# Replacements in a nanobody against a Bacillota nucleotidyltransferase

The target is a nucleotidyltransferase from Bacillota, or possibly one domain of it.

Target sequence: MDNREISERINRFVESVIPEYNPEKIVLYGSYAKGTNNENSDIDIAIIVDEVKGSFLEKEARLYKIRRNIDSNIEPILIEKNSDRSGFLNHILSYGQILFSR

The site combines a helical face (S7 to P19), a largely hydrophobic strand near the C-terminus (Q97 to S101) and a patch around K25 and L93. The binder is a nanobody, numbered sequentially rather than by an antibody scheme.

Starting design: QVQLVESGGGLVQPGGSLRLSCVDSRSTVEDSLANWYRQAPGKERELVAALLLFGAKYYADSVKGRFTISRDNAKNTVYLQMRDLKPEDTAVYYCNLNRGNDFSDNPWGQGTQVTVSS

Folding the sequences together gives this model.
Amino acid sequence: MDNREISERINRFVESVIPEYNPEKIVLYGSYAKGTNNENSDIDIAIIVDEVKGSFLEKEARLYKIRRNIDSNIEPILIEKNSDRSGFLNHILSYGQILFSR
Amino acid sequence: QVQLVESGGGLVQPGGSLRLSCVDSRSTVEDSLANWYRQAPGKERELVAALLLFGAKYYADSVKGRFTISRDNAKNTVYLQMRDLKPEDTAVYYCNLNRGNDFSDNPWGQGTQVTVSS
Repeated sequence: MDNREISERINRFVESVIPEYNPEKIVLYGSYAKGTNNENSDIDIAIIVDEVKGSFLEKEARLYKIRRNIDSNIEPILIEKNSDRSGFLNHILSYGQILFSR
Repeated sequence: QVQLVESGGGLVQPGGSLRLSCVDSRSTVEDSLANWYRQAPGKERELVAALLLFGAKYYADSVKGRFTISRDNAKNTVYLQMRDLKPEDTAVYYCNLNRGNDFSDNPWGQGTQVTVSS
């Protein structure tokens, strides 16, 4: 799958997520953001929201439902911007590619 | 101090067209994420259109098919082309040009008023 096909699939995922999650940012991270990816790599995407209302697990599971019709290599995670327990959010922002920022 | 300048608003009749412009004197629009928002009196500011990474475009359902966001790198300007304007499009329109590597709140510009009235 070439870069144009990957970009189109990433954009389709981002477009579907924006109205449902009203995210603060969406960030591409991991090997695709670093340029070290291969054909077996996950497409790591963080959906950063102000807060999650309701069940976090159900909201995160919904992201997998959205990707199902787009690309099964997309690995989404849901992050509340003020809940950075391990410093992971700051880490991915230090090198990640910002796909959308509100 | 970042200074966003929106322009191109005005009074138009229903069905009319306007093209809004957005310039940030302190940054280049090339490779920037770009958003257009609008705020009607008594309502919250809403996202209307966005330039996403890799050249994709997002539009709110209320404007899809009528509005087009674009970027002209040579003129360092982001545009919102609005066609088939309706009274419910009346609002102050704001742009946001961000790379978004942190959660800093950049100040909003003054915006540009769009009024759709017969």

The effect of each replacement is inferred from computed structures, so neither poses nor outcomes are measured. Each design is made from, and compared with, the best so far, called the template.

## R99N

The binder's R99, in CDR3, only grazes target I98. Does R99N leave binding intact?

No, it is predicted to impair binding, and the design has no reliable pose. So faint a contact does not explain the loss, though arginine's length or charge may help support the loop.

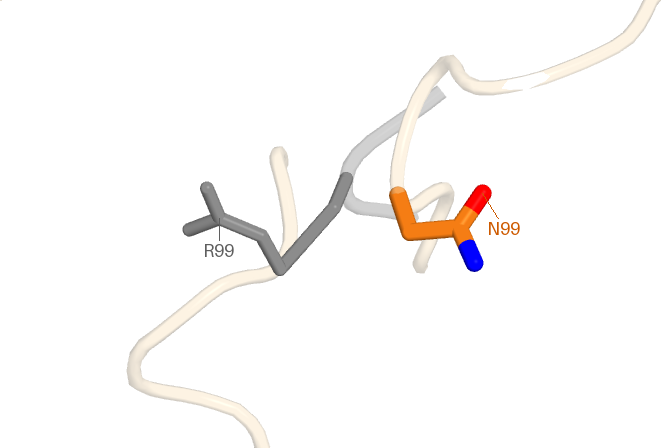
Close-up of R99N with no target residue near enough to draw; in the close-ups, old side chains are gray, new ones orange and target residues blue. Each close-up shows one of several predicted models, with close polar atoms joined by dashes; the discussion ignores those that don't recur across predictions.

## F54L/G100P

In CDR2, F54 rests against target S7, I10 and N11, while in CDR3 the backbone of G100 hydrogen-bonds to target K25. Would F54L/G100P strengthen the binder's grip?

No, the predicted grip is far weaker, and no dependable pose emerges. Proline restricts the backbone and lacks an amide hydrogen, so it may disrupt the bond to K25, but this pair alone cannot assign blame.

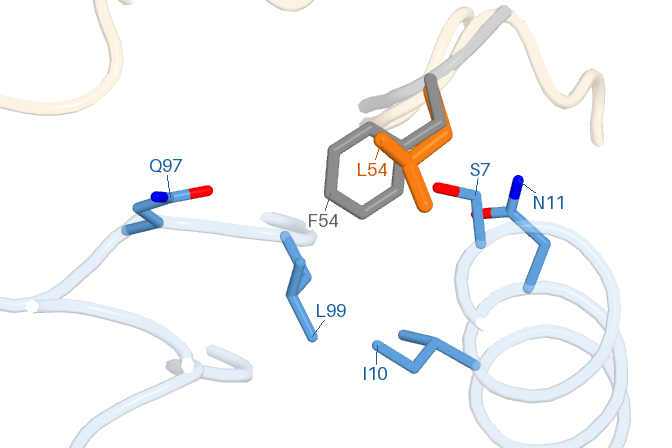
F54L laid onto the template's pose, with target S7, I10, N11, Q97 and L99.

## E30S/A56G

E30, in CDR1, has no lasting contact with the target, and A56, in CDR2, leans on target N11. Is the E30S/A56G version a better binder than the template?

Yes, it is predicted to be far better, and it becomes the template. S30 makes no lasting contact either, and G56 only brushes target N11 and E15. Nearby, binder L53 gains contact with target I98, and binder F54 with target L99. Losing a methyl group may let CDR2 settle closer to the strand, although removing the charge at position 30 could also contribute.

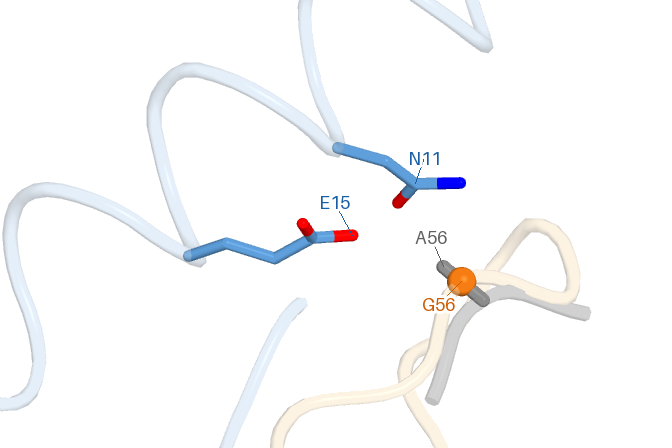
A56G beside target N11 and E15.

## F54L

The binder's F54 now lies against target S7, I10, L28 and L99, with a backbone hydrogen bond to N11. Does F54L on its own leave binding intact?

Yes, and it improves predicted binding, so it is carried into the template. L54 keeps all these contacts except L28. In CDR3, N98 loses its packing on target S101, and N101 loses its packing on target I98 and its bond to the L93 backbone.

Contacts therefore do not explain the gain, but leucine may fit between helix and strand more comfortably than a rigid ring. The result also points to proline as the problem in F54L/G100P, although that design had a different template.

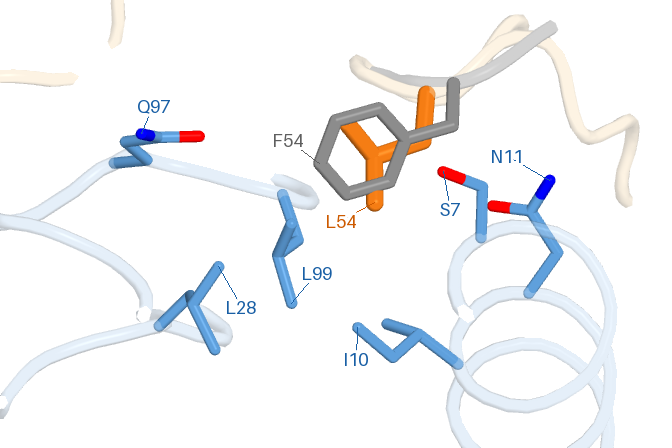
F54L among target S7, I10, N11, L28, Q97 and L99.

## A50Q

The small A50, in CDR2, sits against target F100. Would A50Q tighten the binder's hold?

No, the modelled hold is much weaker, with no convincing pose. Binder L33, L47 and L52 also surround that ring, so a longer, polar side chain probably finds neither room nor hydrogen-bond partners.

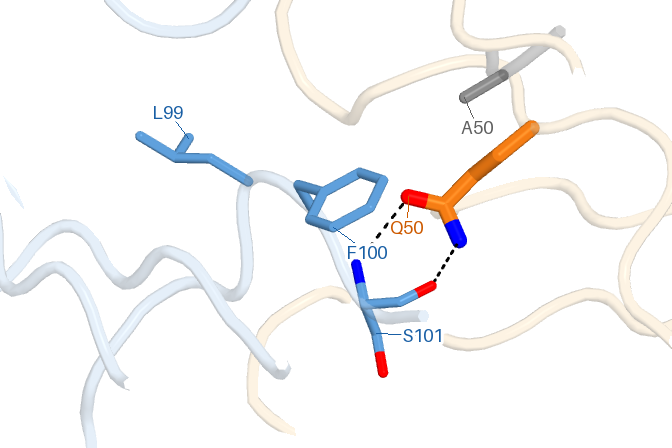
A50Q next to target L99, F100 and S101.

## L54I/G100Y

Binder L54 touches target S7, I10 and L99 and bonds to N11 through its backbone, while G100 makes its backbone bond to target K25. Does L54I/G100Y make a better binder than the template?

No, it is expected to be a far poorer one, and its pose is uncertain. Isoleucine branches closer to the backbone than leucine, and tyrosine puts a large ring where there was no side chain. Either could upset the fit.

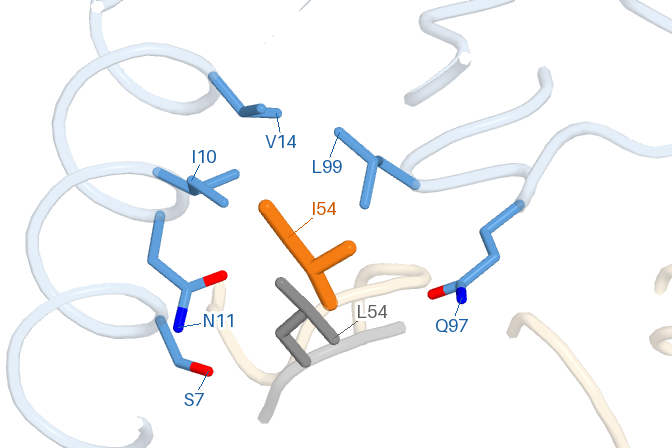
L54I laid onto the template's pose, with target S7, I10, N11, V14, Q97 and L99.

## L52A

In CDR2, L52 contacts both V14 on the target's helix and F100 on its strand. Does binding survive L52A?

No, predicted binding is severely impaired, and the design finds no reliable pose. Alanine is probably too short to bridge the two residues, leaving a gap in the hydrophobic center of the interface.

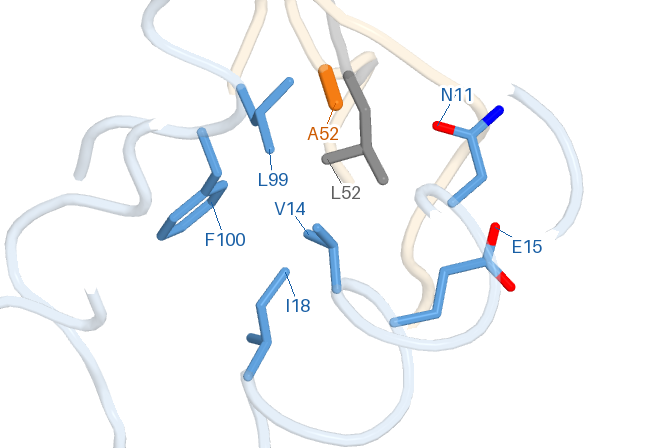
L52A laid onto the template's pose, with target N11, V14, E15, I18, L99 and F100.

## L33V

L33, in CDR1, lies along target I98, F100 and S101. Would L33V strengthen the grip?

No, predicted binding stays roughly where it was, and the template keeps leucine. V33 reaches only F100, while binder N101 gains packing on target L93 and a hydrogen bond to its backbone. Hydrophobic contact with F100 may be enough here, or the CDR3 gains may offset the losses.

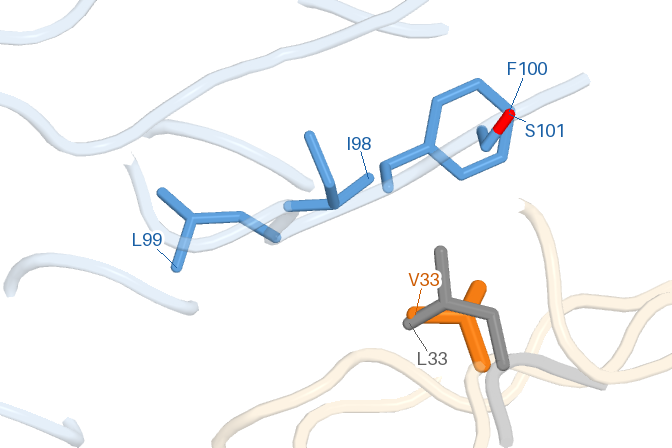
L33V beside target I98, L99, F100 and S101.

## L54F/N98F

Binder L54 nestles against target S7, I10 and L99, with its backbone bonded to N11, and N98 in CDR3 just skims target S101. Is the L54F/N98F version the better binder?

No, it is predicted to be far poorer. F54 keeps S7, I10 and the N11 bond but misses L99, while F98 presses on target S101. Binder L33 trades target S101 for L99, and F103 gains target I98. However, L53 loses target I98, and G100 loses its bond to target K25.

Phenylalanine has already fared worse than leucine at position 54. The second ring may add to the damage by displacing neighboring loops, but its share is not isolated.

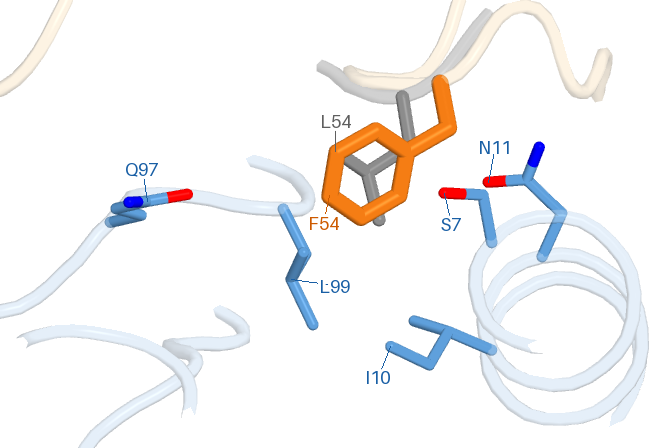
L54F with target S7, I10, N11, Q97 and L99.

## L33I

The template's L33 contacts target I98, F100 and S101. Does L33I leave binding intact?

Yes, predicted binding is essentially untouched, and the template is unchanged. I33 keeps F100 and S101 but loses I98. Binder N101 picks up that contact, along with a hydrogen bond to the backbone of target L93. Together with valine, this suggests that position 33 accepts several aliphatic shapes that reach F100.

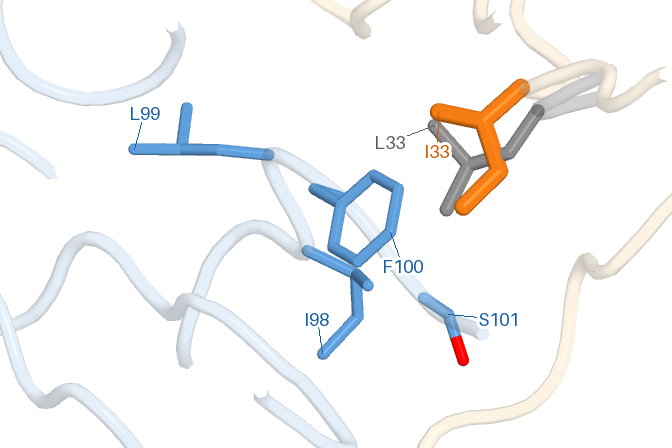
L33I beside target I98, L99, F100 and S101.

## N101L/D102M

In CDR3, N101 lightly touches target K25, L93 and I98, and the backbone of D102 hydrogen-bonds to K25. Would N101L/D102M give a firmer grip?

No, the computed grip weakens sharply, and no trustworthy pose remains. Asparagine and aspartate often stabilize turns, and aspartate's charge suits a neighboring lysine. Two hydrophobic side chains may forfeit these advantages, though their separate effects are unknown.

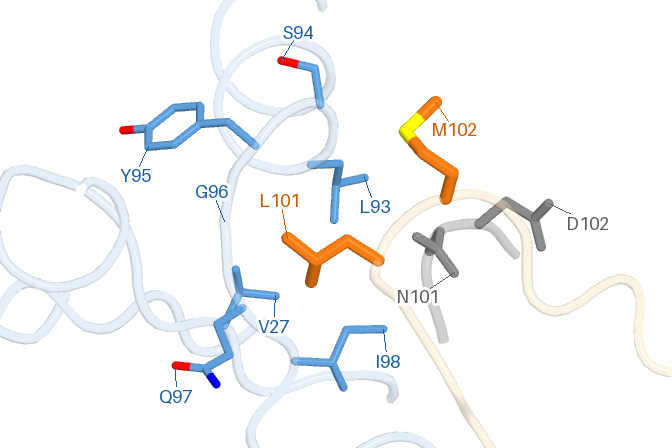
N101L/D102M near target V27, L93, S94, Y95, G96, Q97 and I98.

## L54I

Binder L54 packs against target S7, I10 and L99 and holds N11 by a backbone hydrogen bond. Does L54I alone yield a better binder than the template?

No, it yields a far poorer one in the prediction. I54 keeps no consistent contact with the target. Since the two side chains are isomers, shape is the likely cause: branching beside the backbone may distort the loop or crowd the helix. This replacement could by itself account for the result of L54I/G100Y.

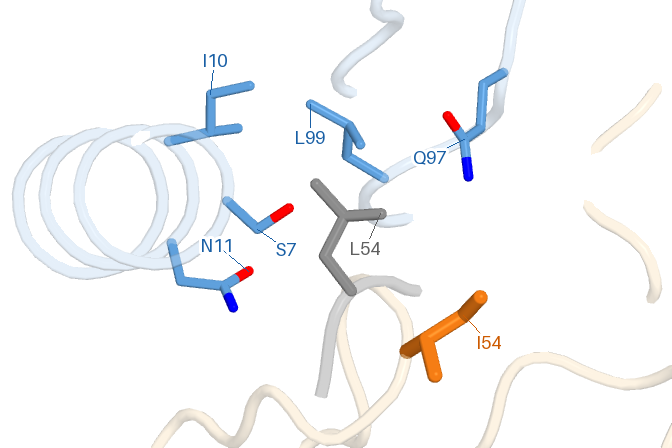
L54I with target S7, I10, N11, Q97 and L99.

## K57L

The backbone of K57, in CDR2, hydrogen-bonds to target E15. Is binding preserved with K57L?

No, it is predicted to suffer. L57 loses the bond and merely grazes E15. Binder N98 gains contact with target S101, and N101 gains target I98 and a bond to the L93 backbone, but these do not compensate. Lysine's positive charge may help hold the loop near the glutamate.

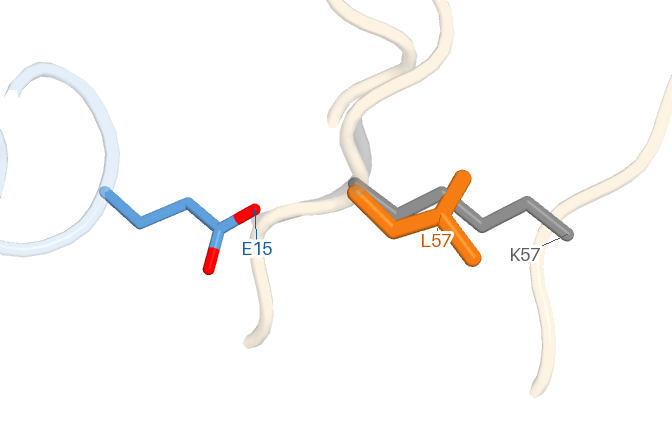
K57L beside target E15.

## L33N/G56S

Binder L33 covers target I98, F100 and S101, while G56 makes only glancing contact with target N11 and E15. Would L33N/G56S strengthen the hold on the target?

No, the predicted hold is far weaker, without a credible pose. Asparagine brings a polar amide to a hydrophobic surface, and serine adds bulk where glycine may allow a close approach. Either or both could be responsible.

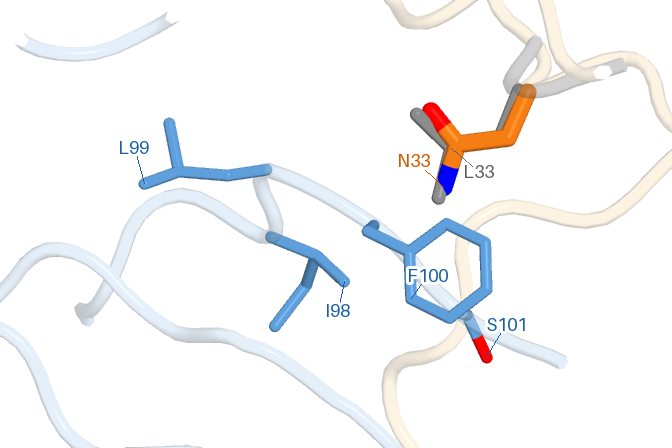
L33N laid onto the template's pose, with target I98, L99, F100 and S101.

## N106G

N106, in CDR3, has no persistent contact with the target. Is the N106G version a better binder than the template?

No, the two are predicted to be on par, so the template stays. G106 also makes no steady contact, though binder N101 now rests on target L93. The side chain at position 106 probably contributes little to the interface.

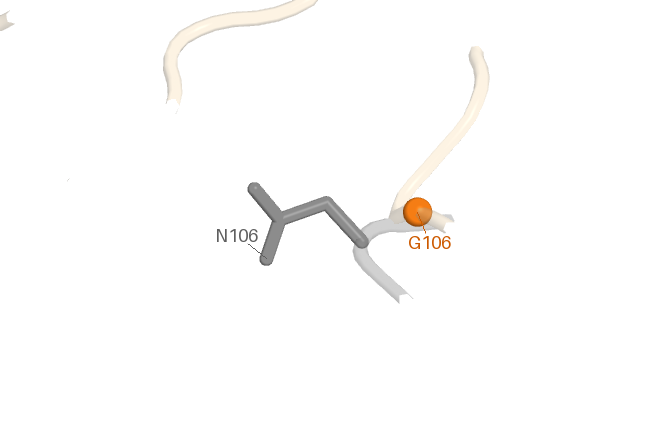
N106G, with no target residue near enough to draw.

## L33N/Y58G

Binder L33 meets target I98, F100 and S101, and Y58 in CDR2 lies against target I18 and P19. Does L33N/Y58G leave binding intact?

No, it greatly impairs predicted binding, and the pose cannot be trusted. Glycine removes the ring that covers I18 and P19, while asparagine again places a polar group by F100. L33N appears in two poor designs, which casts suspicion on it, but it is never tried alone.

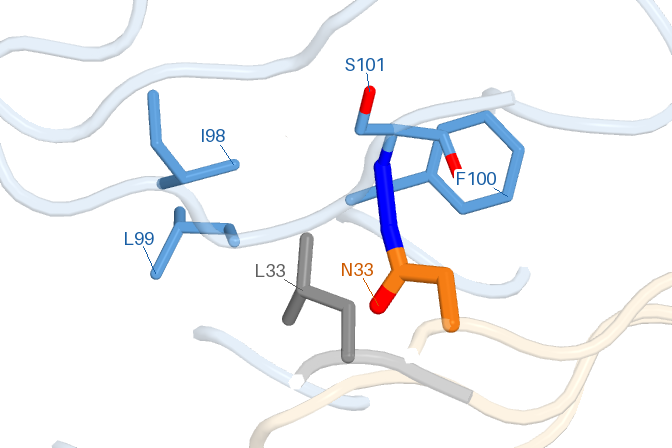
L33N beside target I98, L99, F100 and S101.

## What this target wants from a binder

The best design carries E30S/F54L/A56G. It has a confidently modelled interface and is predicted to bind far better than the start.

Final design: QVQLVESGGGLVQPGGSLRLSCVDSRSTVSDSLANWYRQAPGKERELVAALLLLGGKYYADSVKGRFTISRDNAKNTVYLQMRDLKPEDTAVYYCNLNRGNDFSDNPWGQGTQVTVSS

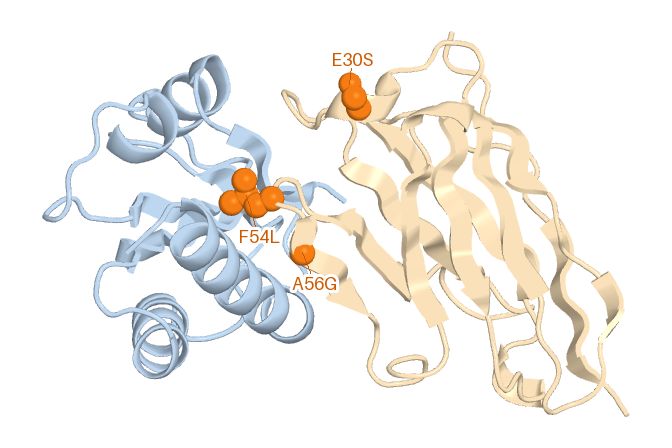
The final complex, with the target pale blue, the binder pale orange and the side chains that differ from the start as orange spheres.

The predictions favor a close hydrophobic fit around target F100, supplied by binder L33, L47, A50 and L52. Position 50 appears to need a small side chain, and position 52 one long enough to bridge to target V14. Position 33 accepts leucine, valine or isoleucine. Against the helix, position 54 does best with leucine, and lysine is preferred to leucine at 57. Glycine at 56 is favored together with serine at 30.

Other anchors are never varied alone. Binder L53 pairs backbone to backbone with target L99, N35 bonds to the backbone of target S101, and Y58 covers target I18 and P19. In CDR3, the backbones of G100 and D102 bond to target K25, while F103 packs among target K25, I48, K81, L89 and L93.

The predictions argue against glutamine at binder position 50, alanine at 52, isoleucine at 54 and asparagine at 99, despite R99's faint contact. Less certainly, because the evidence comes from paired replacements, they discourage asparagine at 33, glycine at 58, phenylalanine at 98, proline at 100 and hydrophobic side chains at 101 and 102.